Designing a minibinder for NrdI

The surface of NrdI covered by this binder is mostly loops and short stretches of helix. It is rich in aspartate and glutamate, with exposed tyrosines, a valine and open stretches of backbone among the charges. The target is a bacterial protein from the Terrabacteria group, and the binder is a helical miniprotein of 74 residues.

Target sequence: MKVVYASRTGNVESIVNRLGVADPIQIETGGEEVHEDYILFTYTDGYGDVPVEVDDFLAANAKNLKGVVVSGDTSYGEAFCGAGSVIAEQYGVPVLYKVENEGSDDDIAQIKKVIA

Starting binder: QRFSPDMTREETLRRLEEGAARARGDEAAKIAFYREVREAARRMLRASGYDPAKLARYRDFQALRDRALGVRQN

The binder's second helix runs along the target from D45 to D56, its third helix meets target R8, E28 and E53, and its tail reaches toward target T9, D73 and Y76. Nothing here is measured in a lab: every structure is computed, and every effect is judged from the predicted interface.

1. Under the Y50P/R65P variant, interaction with the target is predicted to be about the same as for the starting design. Binder Y50 lies against target T29 to G31 and hydrogen-bonds to D56, while binder R65 pairs with target D45. The prolines give up all of this. Removing R65 also takes a positive charge away from target R8, which may offset the losses. The starting design stays.

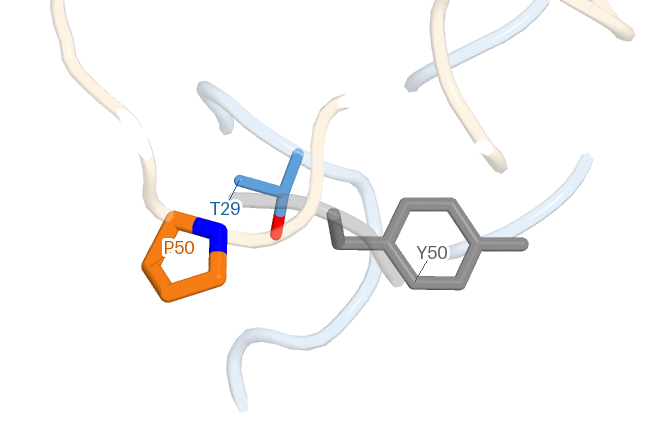
Y50P near target T29, with the old binder overlaid on the new pose, the old side chain in gray, the new one in orange and the target residue in blue. Dashes in these pictures mark polar contacts in a single prediction; the text follows the consensus of the predictions, so the two can differ.

2. R42Y/V71L on the binder leaves predicted binding level with the best design so far. Tyrosine at 42 keeps the arginine's contact with target V52 but loses its salt bridges to D55 and D56. Leucine at 71 touches target Y47, as valine does. The bridges seem dispensable in this combination, perhaps because binder Y34 gains a hydrogen bond to target D49. Neither mutation is kept.

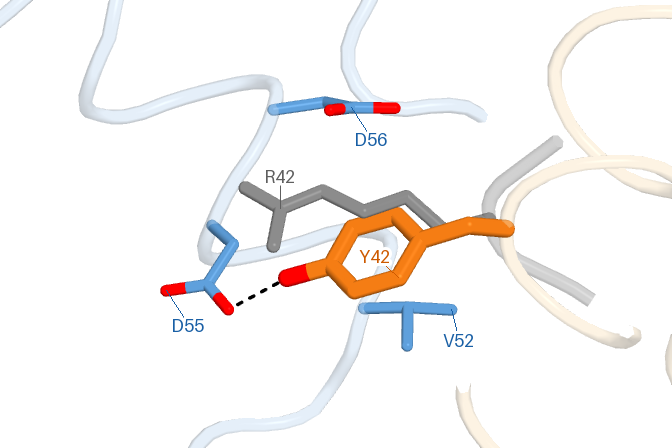
R42Y beside target V52, D55 and D56.

3. Should L45G be adopted, the target is expected to be held more weakly. Binder L45, on the second helix, rests against target T29 and E53, and glycine has no side chain to fill that space. The salt bridge from binder R59 to target E53 also goes. Lost packing is a likely cause, though glycine can also loosen a helix.

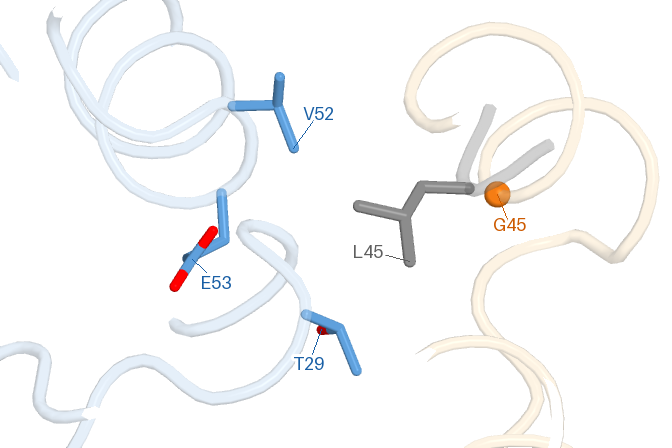
L45G with target T29, V52 and E53.

4. When R35Q/L45Q is modeled, the complex is destabilized. Binder R35 pairs with target D49 and hydrogen-bonds to the backbone of Y47, whereas neutral glutamine only grazes D49. Binder Q45 finds the backbone of target T29 and touches V52, but lacks leucine's packing against T29 and E53. Either mutation could be responsible.

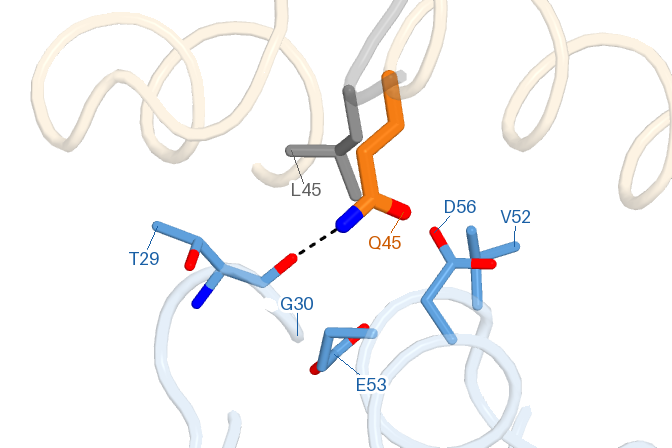
L45Q among target T29, V52, E53 and D56.

5. In the prediction, R35K/R65F appears to compromise binding. Lysine preserves the salt bridge to target D49 but loses the hydrogen bond to the Y47 backbone, and phenylalanine cannot pair with target D45. Design 1 gives up that same D45 bridge at no net cost, so its loss may not be the whole explanation.

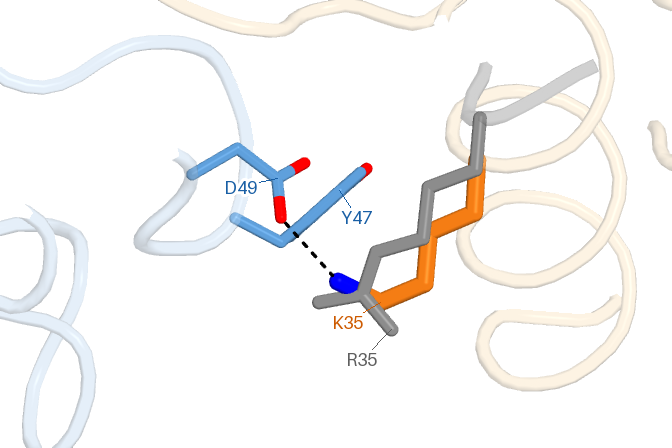
R35K next to target Y47 and D49.

6. Should I31Y/R35W be made, recognition of the target is predicted to continue much as before. Tyrosine takes over isoleucine's contact with target Y47, while tryptophan only brushes D49, the arginine's former partner. Binder Y34 picks up packing and a hydrogen bond with target D49, which may compensate. The starting design remains the best so far.

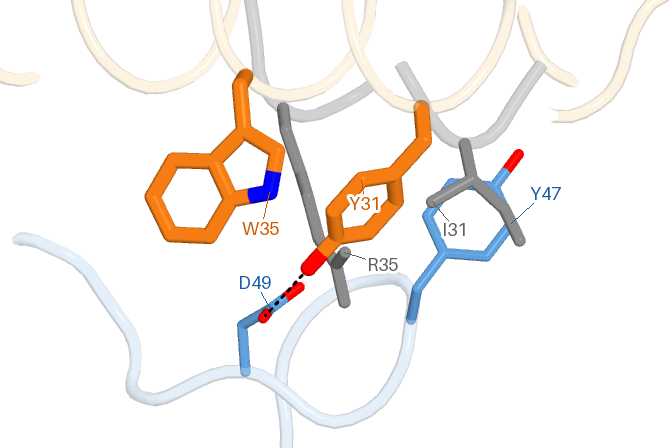
I31Y and R35W with target Y47 and D49.

7. Under the R38P/R42D variant, the modeled interaction is strongly disfavored. Both arginines lie against target V52 and pair with D55, and binder R42 also reaches target D56. The mutant cannot be placed reliably, so its contacts are unknown. Plausibly, proline disrupts the second helix while aspartate is repelled by the acidic patch.

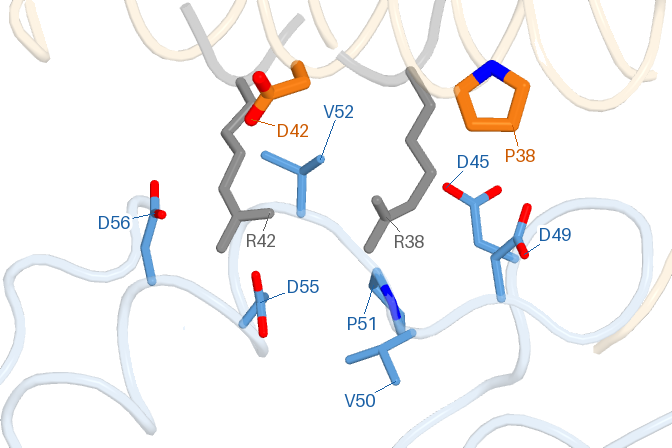
R38P and R42D with target D49, V50, V52, D55 and D56.

8. Y50R on the binder raises predicted binding above the best design so far. This loop position loses the tyrosine's contacts with target T29 to G31 and D56, and arginine finds no lasting partner. Elsewhere, binder L45 gains contact with target V52, and binder Y34 with target D49, while other contacts lapse. These shifts do not clearly explain the gain, though extra positive charge near an acidic surface may help. Y50R is carried forward.

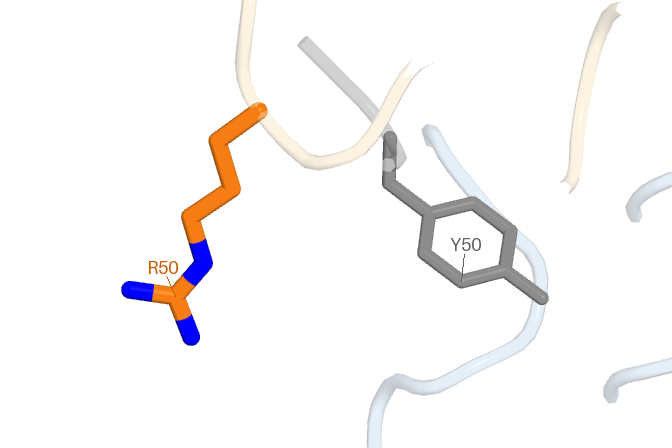
Y50R, with the old binder overlaid on the new pose and no target residue near enough to draw.

9. Should R42K/N74R be adopted, the computed hold on the target weakens. Binder N74, the last residue, hydrogen-bonds to target T9, N11, T44, S71, G72 and N101. The much longer arginine only skims this site, suggesting a poor fit. Lysine at 42 still touches target V52 but bridges to neither D55 nor D56, so both mutations cost contacts.

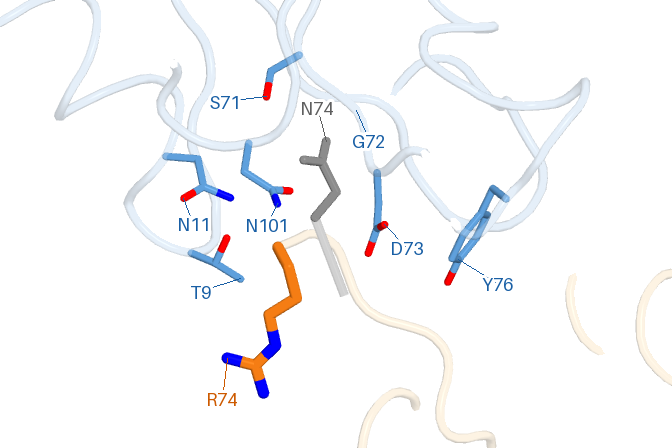
N74R near target T9, N11, G72, D73 and N101.

10. When R42L/R46V is modeled, the complex is greatly destabilized. The two arginines form salt bridges with target D55 and D56. Leucine hardly reaches target V52, and valine makes no consistent contact. Binder R50 now pairs with target D56, apparently not enough to compensate. Set beside design 2, this suggests that losing both charges is much harder to absorb than losing R42's.

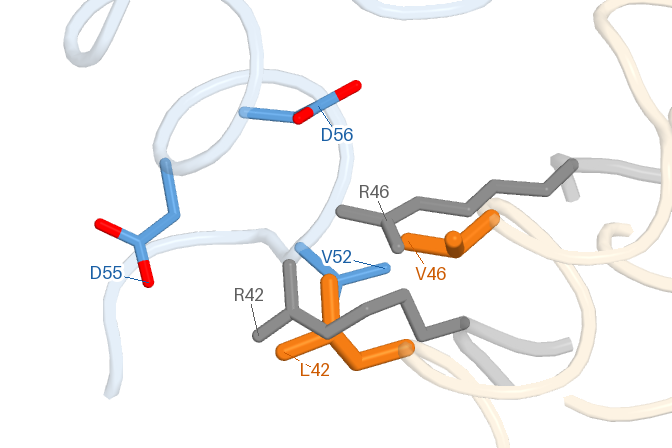
R42L and R46V opposite target V52, D55 and D56.

11. As computed, L69Y/Q73R appears to weaken binding. Binder L69 has no regular partner, and tyrosine adds only a glancing contact with target Y47. Position 73 trades its packing against target R8 for backbone hydrogen bonds to T9 and N11. Meanwhile binder R72 loses its links to target D73 and Y76, so a disturbed tail may be the cause.

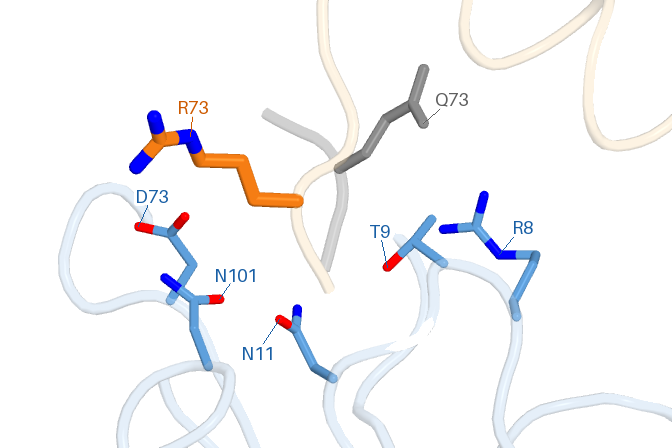
Q73R with target R8, T9, N11 and D73.

12. Should R46S/R72Q be made, recognition of the target is expected to deteriorate. Serine is too short to do more than graze target D56. Glutamine at 72 keeps the backbone hydrogen bond to target Y76 but loses the salt bridge to D73. Each mutation removes a charge pair, and their effects cannot be separated.

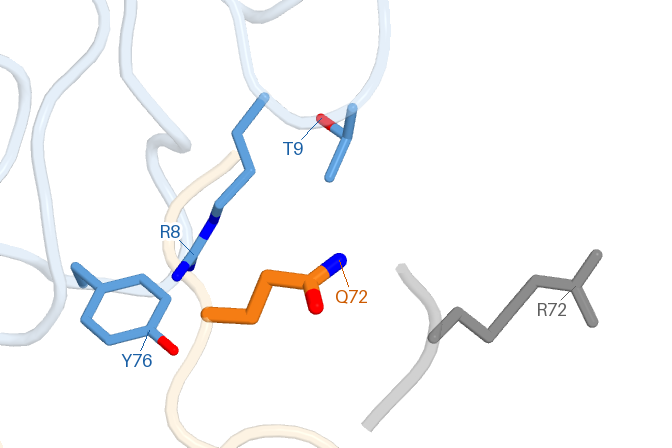
R72Q near target R8, T9 and Y76, with the old binder overlaid on the new pose.

13. Under the V71L/N74Q variant, the predicted interaction is strongly favored. Binder V71 has no stable contact in the best design so far, whereas leucine reaches both target Y47 and Y76. Glutamine at 74, one carbon longer than asparagine, gives up target N11, S71, G72 and N101. It gains hydrogen bonds to the backbone of target G46 and D73 and nestles against T44 and Y76. The longer side chains seem to seat the tail better together, and both are carried forward.

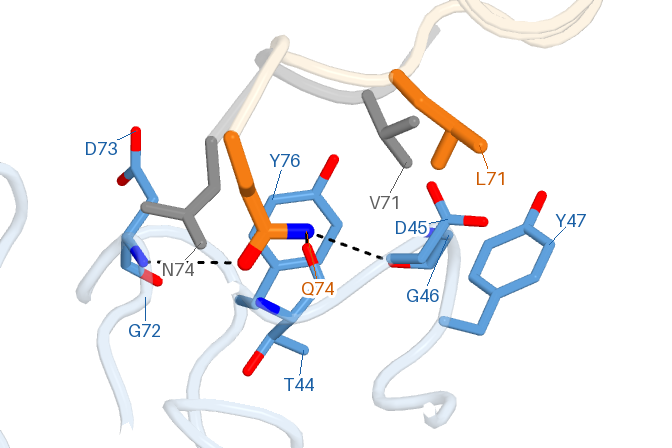
V71L and N74Q among target T44, G46, Y47, D73 and Y76.

14. L45R/Q74N on the binder takes predicted binding far below the best design so far. Arginine at 45 still touches target T29 and V52 but loses E53, and binder Y58 also stops resting against that glutamate. Asparagine at 74 returns to most of its earlier partners and leaves target G46, D73 and Y76. Together with designs 3 and 4, this suggests that position 45 suits a nonpolar side chain despite the acids around it.

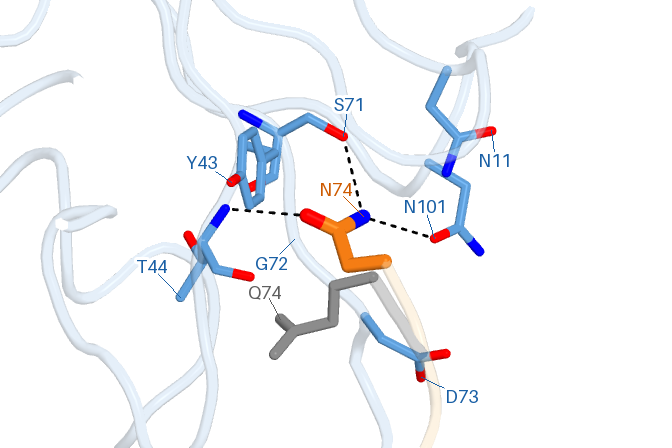
Q74N with target N11, T44, S71, G72 and N101.

15. Should Y34T/Y58K be adopted, the target is expected to be held about equally tightly. Threonine keeps contact with target Y47 but loses the tyrosine's reach to G46 and D49. Lysine at 58 replaces a hydrogen bond and packing against target E53 with a salt bridge. New contacts, including one from binder Q62 to target D45, may even things out. Neither mutation is kept.

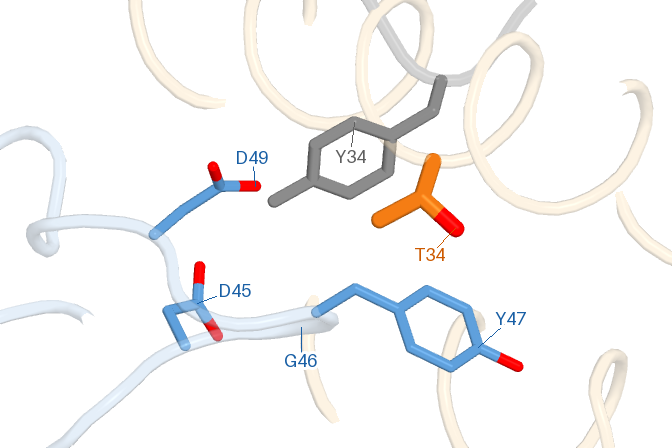
Y34T beside target D45, G46, Y47 and D49.

16. When R72F/Q74N is modeled, the complex is essentially unaffected. Phenylalanine loses the salt bridge to target D73 but lies against S75 and Y76, and the backbone hydrogen bond to Y76 survives. Asparagine again bonds to target S71 and N101. Glutamine at 74 is therefore not essential in a tail carrying L71 and F72. The best design so far is unchanged.

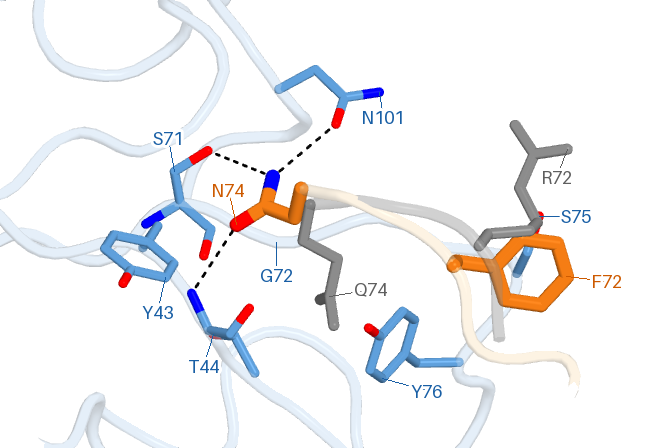
R72F and Q74N with target S71, G72, S75, Y76 and N101.

17. By prediction, Y34V appears to be neutral. Like threonine in design 15, valine touches target Y47 while giving up G46 and the hydrogen bond to D49. Binder R35 and R38 both gain contact with target D49, so neighbors may cover for the missing ring. Y34 stays.

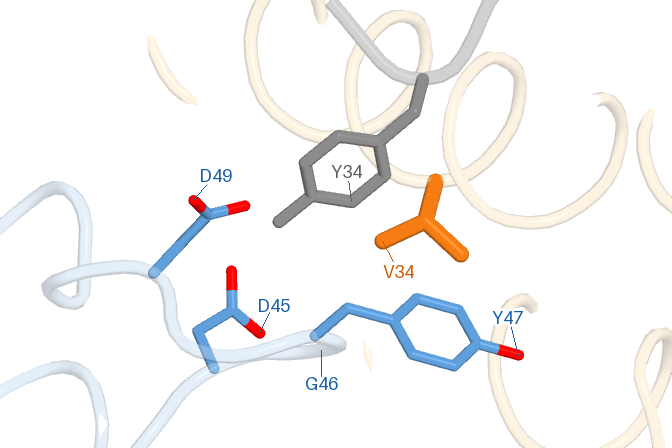
Y34V alongside target D45, G46, Y47 and D49.

18. Should I31R/R59K be made, recognition of the target is predicted to improve. Binder I31 has no persistent contact at this stage, and the longer arginine lies against target Y47. Lysine at 59 leaves the arginine's partners, target S7, R8, Y43 and E53, for a salt bridge with E28. Binder R38 also gains a bridge to target D45. The new contacts probably outweigh those lost, though neither mutation can be credited alone. Both are kept.

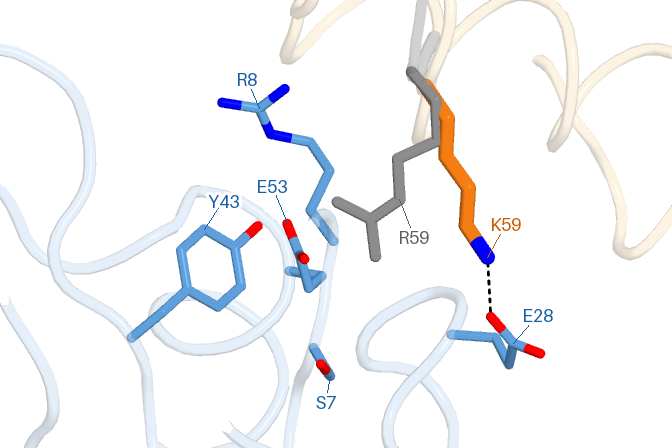
R59K among target S7, R8, E28, Y43 and E53.

Design 18 is the best overall. It carries I31R/Y50R/R59K/V71L/N74Q and is predicted, with a confidently modeled interface, to bind far better than the starting design.

Final binder: QRFSPDMTREETLRRLEEGAARARGDEAAKRAFYREVREAARRMLRASGRDPAKLARYKDFQALRDRALGLRQQ

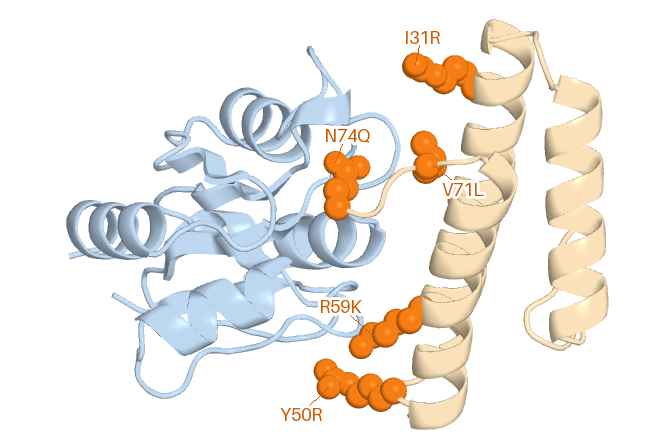
The final complex, with the target in pale blue, the binder in pale orange and the side chains that differ from the start as orange spheres.

So what does NrdI want from a binder? The predictions favor positive charge along the second helix, with R38, R42 and R46 facing target D45, D55 and D56, and the first two also laying their long side chains against V52. Beside them, they favor leucine at binder position 45, against target T29, V52 and E53. Arginine does better than tyrosine at binder position 50, even without a fixed partner, and the pairing of binder R31 and K59 suits target Y47 and E28.

In the tail, the predictions favor leucine at 71 against target Y47 and Y76, together with an amide at 74 that can hydrogen-bond to the target's backbone. Glutamine there with binder R72, or asparagine with F72, serves about equally well. Binder position 34 is forgiving, accepting smaller side chains that still touch target Y47.

The changes to avoid, going by the predictions, are glycine or a polar side chain at 45, proline at 38 with an acid at 42, and removing the charges at 42 and 46 together. Designs with arginine at 73 or 74 also fare worse, so even on this acidic surface, placement of positive charge seems to matter. Apart from glycine at 45, these warnings come from paired mutations and apply most firmly to those combinations.